Student: The target is an acetyltransferase from Streptococcus, or possibly one domain of it. What site does our 64-residue minibinder face?

Target sequence: MLDFVPVSPDNWRVPLSVSPDQAEFVADKVTTLARAFAYRMFDSQVYLIYQQDCPVGLILYHDFPERQAYLISEFFIDSNYQRQGLGRQAMTQLLEKFRSERKFSAVQLCILSQNTPAKALYQSLGFVETGEYDEDEIILRLEF

Starting binder: MSKKREFYEVLTPQERELLERYKRELRERRRRGKVGWRGARLIKAAQEVVENFSEDSLEALLAR

Predicted complex (target, then binder):
Amino acid sequence: MLDFVPVSPDNWRVPLSVSPDQAEFVADKVTTLARAFAYRMFDSQVYLIYQQDCPVGLILYHDFPERQAYLISEFFIDSNYQRQGLGRQAMTQLLEKFRSERKFSAVQLCILSQNTPAKALYQSLGFVETGEYDEDEIILRLEF
Amino acid sequence: MSKKREFYEVLTPQERELLERYKRELRERRRRGKVGWRGARLIKAAQEVVENFSEDSLEALLAR
Repeated sequence: MLDFVPVSPDNWRVPLSVSPDQAEFVADKVTTLARAFAYRMFDSQVYLIYQQDCPVGLILYHDFPERQAYLISEFFIDSNYQRQGLGRQAMTQLLEKFRSERKFSAVQLCILSQNTPAKALYQSLGFVETGEYDEDEIILRLEF
Repeated sequence: MSKKREFYEVLTPQERELLERYKRELRERRRRGKVGWRGARLIKAAQEVVENFSEDSLEALLAR
């Protein structure tokens, strides 16, 4: 079971590795925190994801009232810990948290269409393409 | 961080450049006039807040 640890003054600079071929899909920490602050009126949350004592990922989500959904705005797993099922495990835990909260009945996110590993992961979890775009990103939605 | 003496000490020069790059990206997105699926309200709110993002903003975020 992965631990979702709120970012804090003591941990926000904890290093997470991003491979060069994935850098275009992943925001840096400063950008992520600026977005979290920008969306604080929409109940934004930023967590480090820990496997035991090891930081393995980061997630940012907030409300998207216009679509009656949670919006996952940033999510990635440290490149040294990928291909171990941690992305699926983290997302499964988060989706169950959303399902139990019942604040919204859906979850949405956007990805660049060339981010094939992310697309495959989300579709395997039940996300479907809505047919809409946010600029050059495709939009995926999961209904509970 | 009670003293606010340390805006430059809170963000490194590299971190400041990343923030300025993000601000430029949001301004460019607004200039294109394309709001996309997220709608004008979310984009506008993010842009207005991020243009004034500061050490105080970071402290407030991290303290919650």

Tutor: The site centers on a target helix carrying V30, L33, A34, F37 and Y39. Around it lie loops bearing W12 and R13, a strand with F64, and an acidic stretch including D134 and E135. All effects on binding are estimated from computed structures, and neither has been checked by experiment.

Student: What does L18Q, in the binder's first helix, do?

Tutor: It ranks about the same as the start, which remains the working design. Glutamine rests against target D28 just as leucine does, so this contact seems not to need a hydrophobic side chain. Elsewhere, binder R38 loses its packing against target D134.

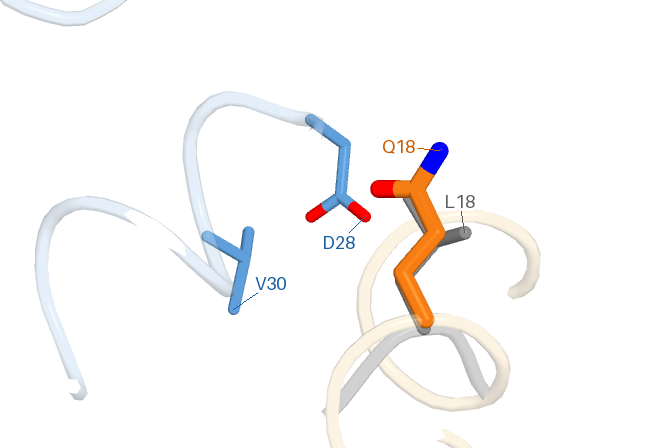
L18Q near target D28 and V30, with the old side chain gray, the new one orange and target residues blue. Here and below, any dashes link polar atoms that lie close in one sampled model; the text follows the consensus of the predictions, so the two can differ.

Student: And Q47R, in the second helix?

Tutor: Predicted affinity is essentially unchanged. Glutamine has no steady partner, whereas arginine forms a salt bridge with target D134, and binder A40 meets target F64. The new contacts bring no evident benefit, so Q47 stays.

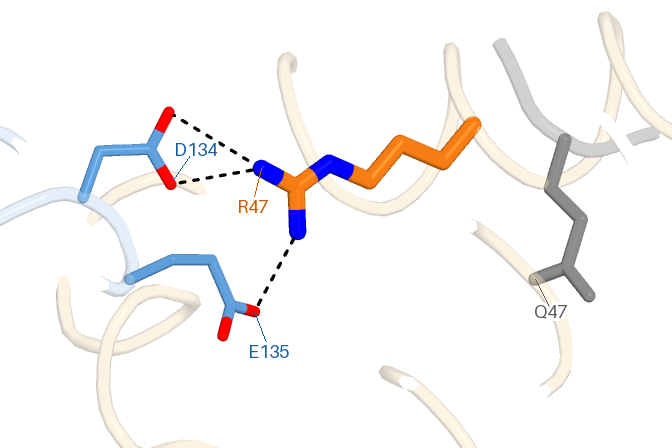
Q47R with target D134 and E135.

Student: What about L61S, in the third helix?

Tutor: That variant ranks far worse. Leucine lies against target L33, A36 and F37, and with serine the binder cannot be placed reliably. A small polar side chain probably covers this hydrophobic patch poorly.

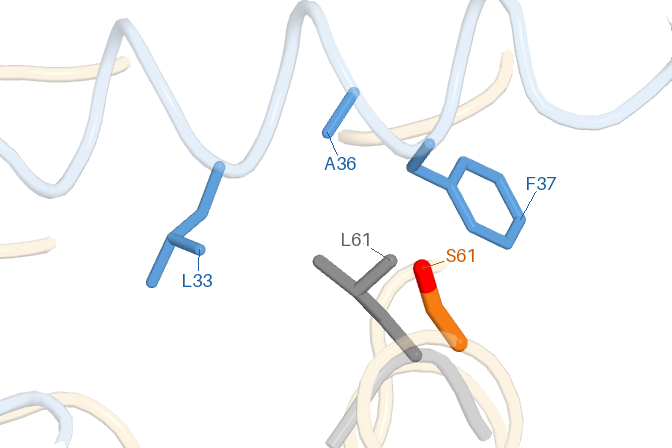
L61S beside target L33, A36 and F37.

Student: How does R38P fare, in the loop before the second helix?

Tutor: Predicted affinity decreases sharply. Arginine lies against target D134 and pairs with its charge, while the variant has no dependable bound arrangement. Proline removes the charge and restricts the backbone, and either could matter.

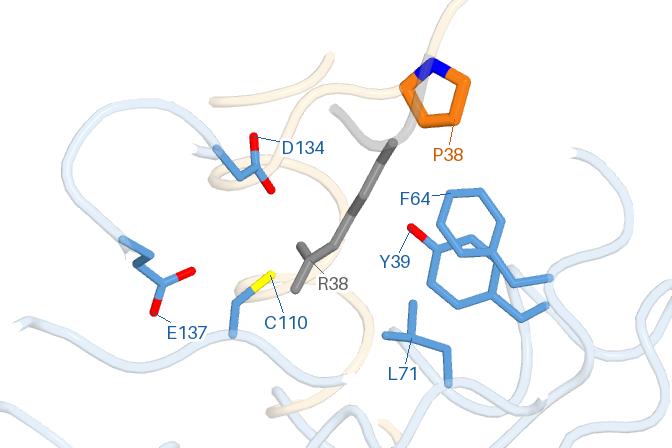
R38P laid onto the earlier design's pose, near target Y39, F64 and D134.

Student: Suppose we make L19F in the first helix?

Tutor: It ranks much worse. Leucine contacts target V30, but phenylalanine leaves the binder's placement uncertain. Both are hydrophobic, which suggests the rigid ring is too large or awkwardly shaped.

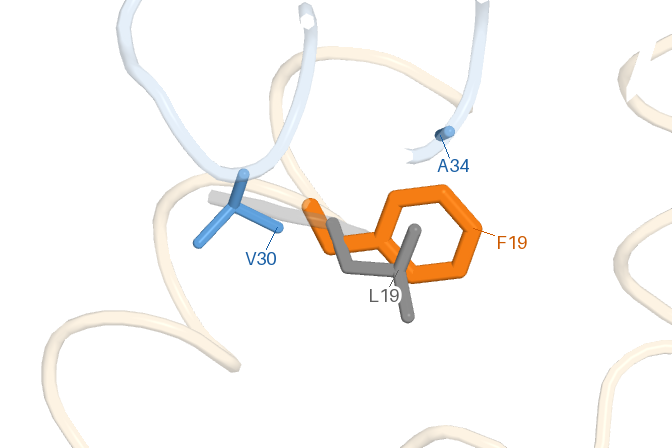
L19F with target V30 and A34.

Student: And F53L, in the loop between the second and third helices?

Tutor: It probably ranks worse, so F53 stays. Phenylalanine spans target L33, A34 and F37, whereas leucine reaches only F37. The broad ring may cover this nonpolar surface more fully.

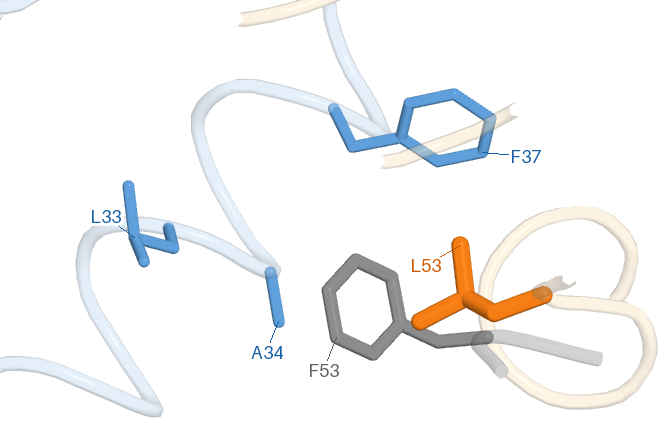
F53L beside target L33, A34 and F37.

Student: What happens with S57I, in the third helix?

Tutor: Predicted affinity decreases. Serine sits against target F37, and with isoleucine no convincing complex emerges. An aromatic neighbor might seem to invite a hydrophobic partner, but there may be too little room for a branched one.

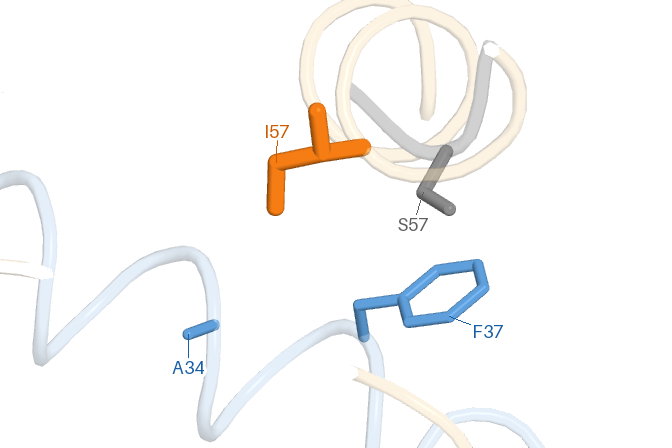
S57I near target A34 and F37.

Student: What about L42A, in the second helix?

Tutor: This variant ranks far better and becomes the working design. Leucine contacts target Y39, F42 and F64, while alanine only grazes Y39. Binder E48 gains contact with target F37, although binder R29 loses its salt bridge to target E135, and binder R38 its packing against target D134. Those contacts alone don't explain the gain. Perhaps removing bulk lets the helix settle more comfortably against the target.

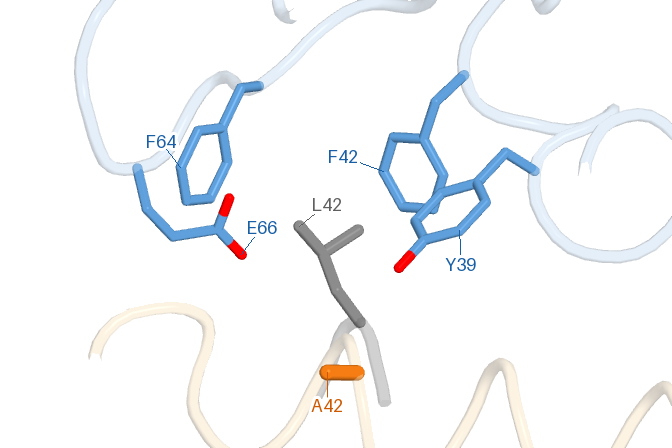
L42A with target Y39, F42, F64 and E66.

Student: With A42 in place, what does A63G do at the end of the third helix?

Tutor: Predicted affinity decreases greatly. Both residues merely brush target P9, and binder R29 even regains its salt bridge with target E135, so the contacts offer no clear reason. Glycine's flexibility may loosen the helix end.

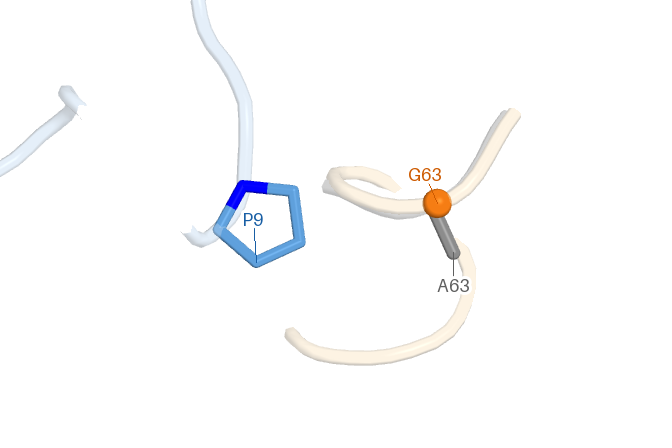
A63G beside target P9.

Student: And E15N, in the first helix?

Tutor: It ranks far worse. Glutamate lies against target W12 and V30 and forms a salt bridge with target R13. The variant has no trustworthy placement. Asparagine is shorter and neutral, so it plausibly lacks both the reach and the charge needed here.

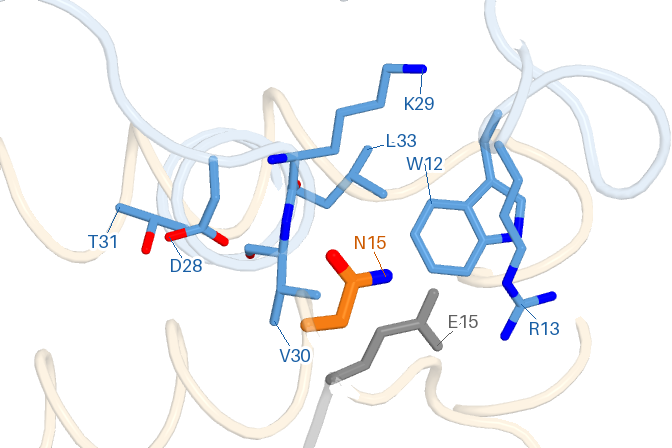
E15N laid onto the earlier design's pose, near target W12, R13 and V30.

Student: How about R30L, later in that helix?

Tutor: Predicted affinity increases, so the working design now carries L42A and R30L. Neither arginine nor leucine makes a lasting contact with the target, leaving the gain unexplained at the interface. An effect on the binder's own helix packing or charge balance is possible.

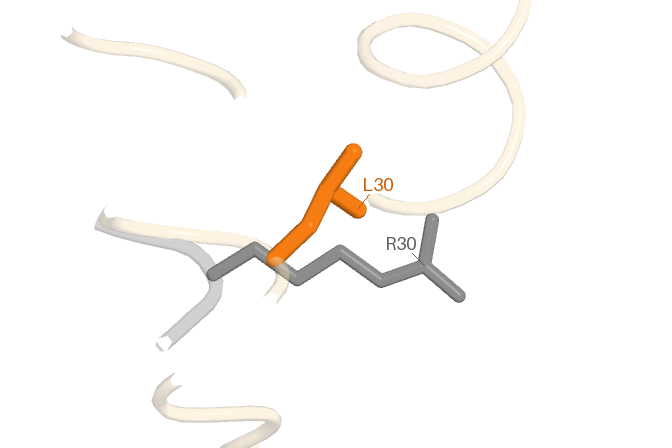
R30L, with no target residue close enough to be drawn.

Student: What does R64Y do at the binder's C-terminus?

Tutor: The variant ranks much worse. Arginine hydrogen-bonds with target S44, including its backbone, while tyrosine finds no steady partner. A stiff ring with a single hydroxyl apparently cannot replace arginine's flexible reach and multiple hydrogen-bond donors.

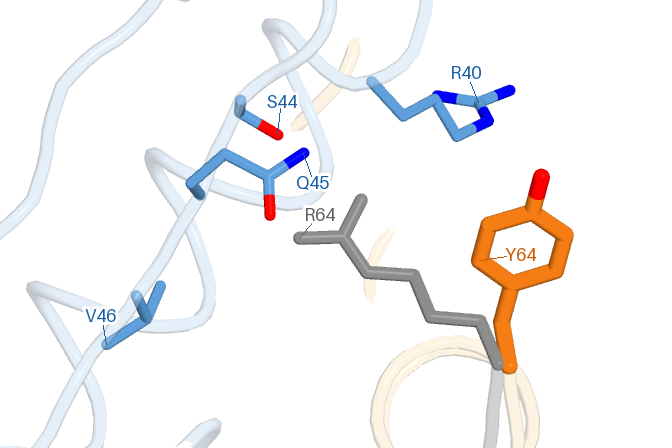
R64Y near target R40, S44, Q45 and V46.

Student: And L62Y, in the third helix?

Tutor: There is a large decrease in predicted affinity. Leucine nestles among target V7, S8, P9, W12 and L33. Tyrosine keeps the loop contacts but misses L33, and binder L61 loses target F37. The larger ring may nudge this helix away from the hydrophobic patch.

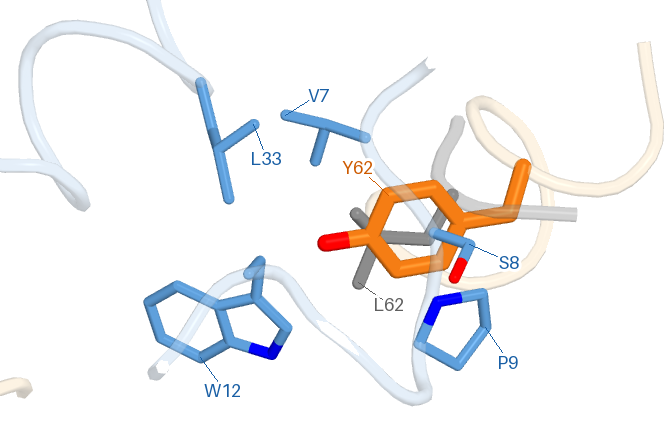
L62Y among target V7, S8, P9, W12 and L33.

Student: What about V49I, in the second helix?

Tutor: It ranks about level with the working design, so valine stays. Valine touches target A34, and isoleucine reaches target A38 as well. The extra carbon seems to fit without offering an advantage.

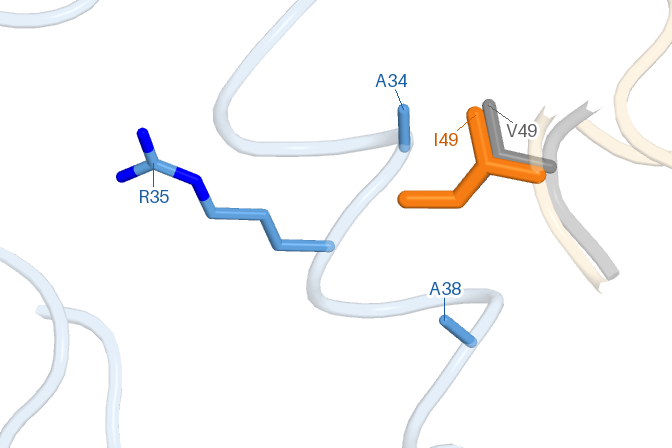
V49I with target A34, R35 and A38.

Student: And M1G, at the N-terminus?

Tutor: Predicted affinity hardly moves, and the change is not kept. Methionine rests on target P9, whereas glycine has no stable contact, suggesting that this terminal interaction contributes little.

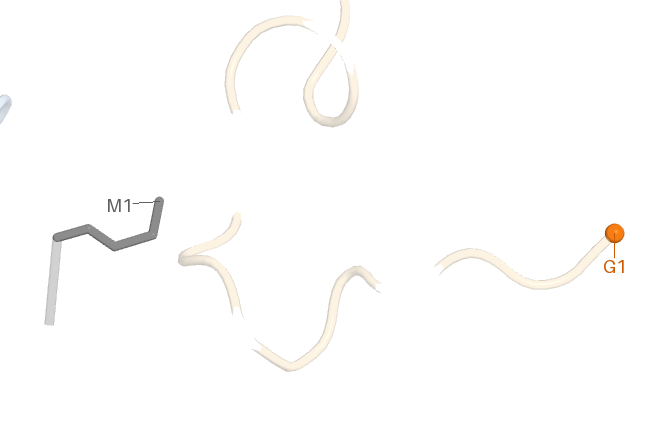
M1G, with the old binder laid onto the new pose and no target residue close enough to be drawn.

Student: Back at the C-terminus, how does R64E fare?

Tutor: It ranks worse. The hydrogen bonds to target S44 disappear, and glutamate makes no steady replacement. Its carboxylate cannot donate hydrogen bonds. Together with the tyrosine result, this suggests the position suits arginine's particular donor geometry.

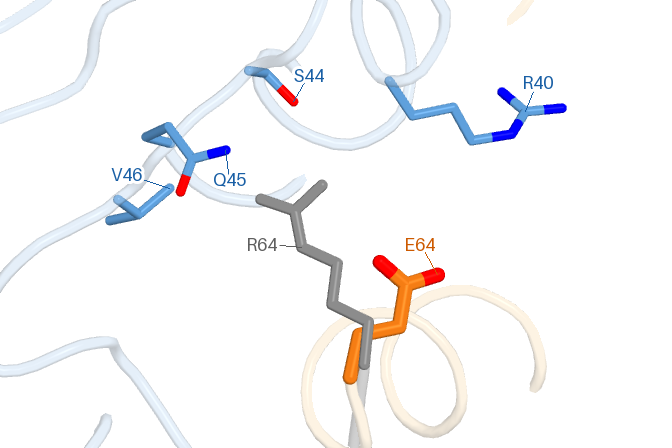
R64E near target R40, S44, Q45 and V46.

Student: What happens with L61G, in the third helix?

Tutor: Predicted affinity decreases steeply. Glycine holds none of leucine's contacts with target L33, A36 and F37. It may also weaken the helix, but since serine fares badly too, lost hydrophobic packing is the likelier shared cause.

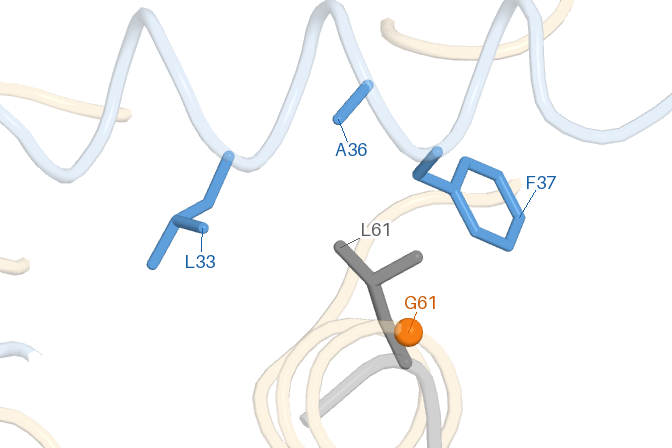
L61G beside target L33, A36 and F37.

Student: How about E48Y, in the second helix?

Tutor: That ranks far worse. In the working design, glutamate lies against target A38 and forms a salt bridge with target R40. Tyrosine contacts target F37 instead, while binder N52 loses that same residue and binder F53 loses target L33. The ring may be displacing its neighbors.

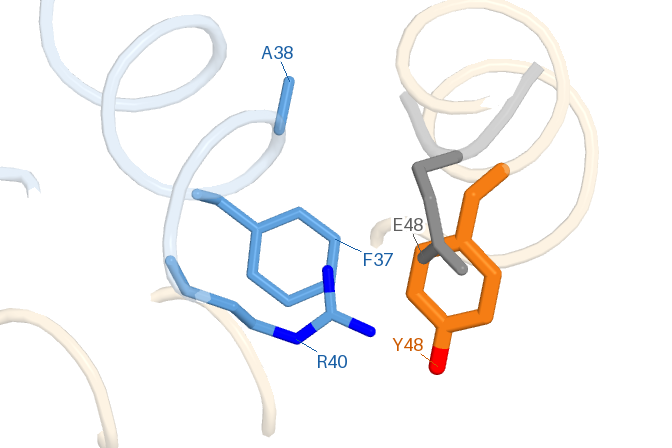
E48Y with target F37, A38 and R40.

Student: And E48A at the same position?

Tutor: Predicted affinity stays about the same, and E48 is retained. Alanine gives up the contacts with target A38 and R40 and only skims target F37. The salt bridge therefore looks dispensable, which points to bulk as tyrosine's likely problem.

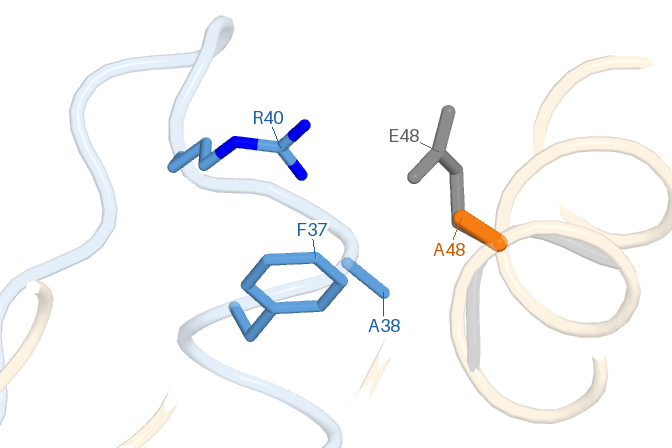
E48A with target F37, A38 and R40.

Student: Which design is best overall?

Tutor: The one carrying L42A and R30L, which ranks far better than the start and has a confidently predicted interface.

Final binder: MSKKREFYEVLTPQERELLERYKRELRERLRRGKVGWRGARAIKAAQEVVENFSEDSLEALLAR

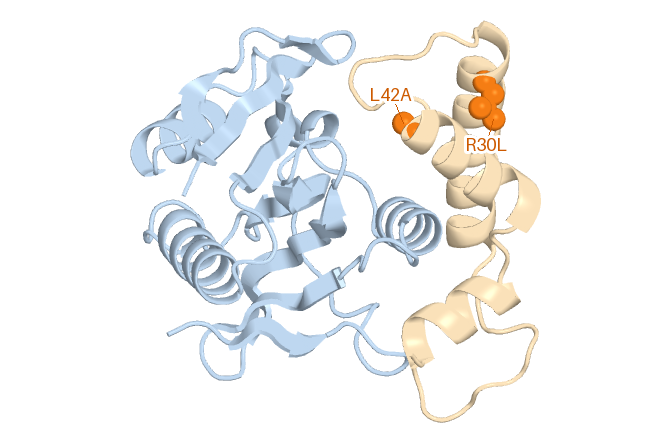
The final complex, with the target pale blue, the binder pale orange and the side chains changed by L42A and R30L as orange spheres.

Student: So what does this target want from a binder?

Tutor: The predictions favor well-fitted hydrophobic side chains along the target helix and its neighboring loop. That means binder L19 against target V30, binder L61 and probably F53 over target L33 and F37, and binder L62 beside target P9 and W12. Binder W37 also lies against target F64, C110 and I139, though no variant tests its importance.

Around that core, they favor specific polar partners: binder E15 for target R13, binder R38 for target D134, and binder R64 for target S44. Within the binder, they prefer alanine to leucine at 42, serine to isoleucine at 57, and leucine to arginine at 30, away from the interface.

They disfavor extra bulk at binder positions 19, 48, 57 and 62, shrinking L61, proline at 38 and glycine at 63. Fit seems to matter more than added contacts, since a new salt bridge can leave predicted affinity unchanged, while trimming a side chain can increase it greatly.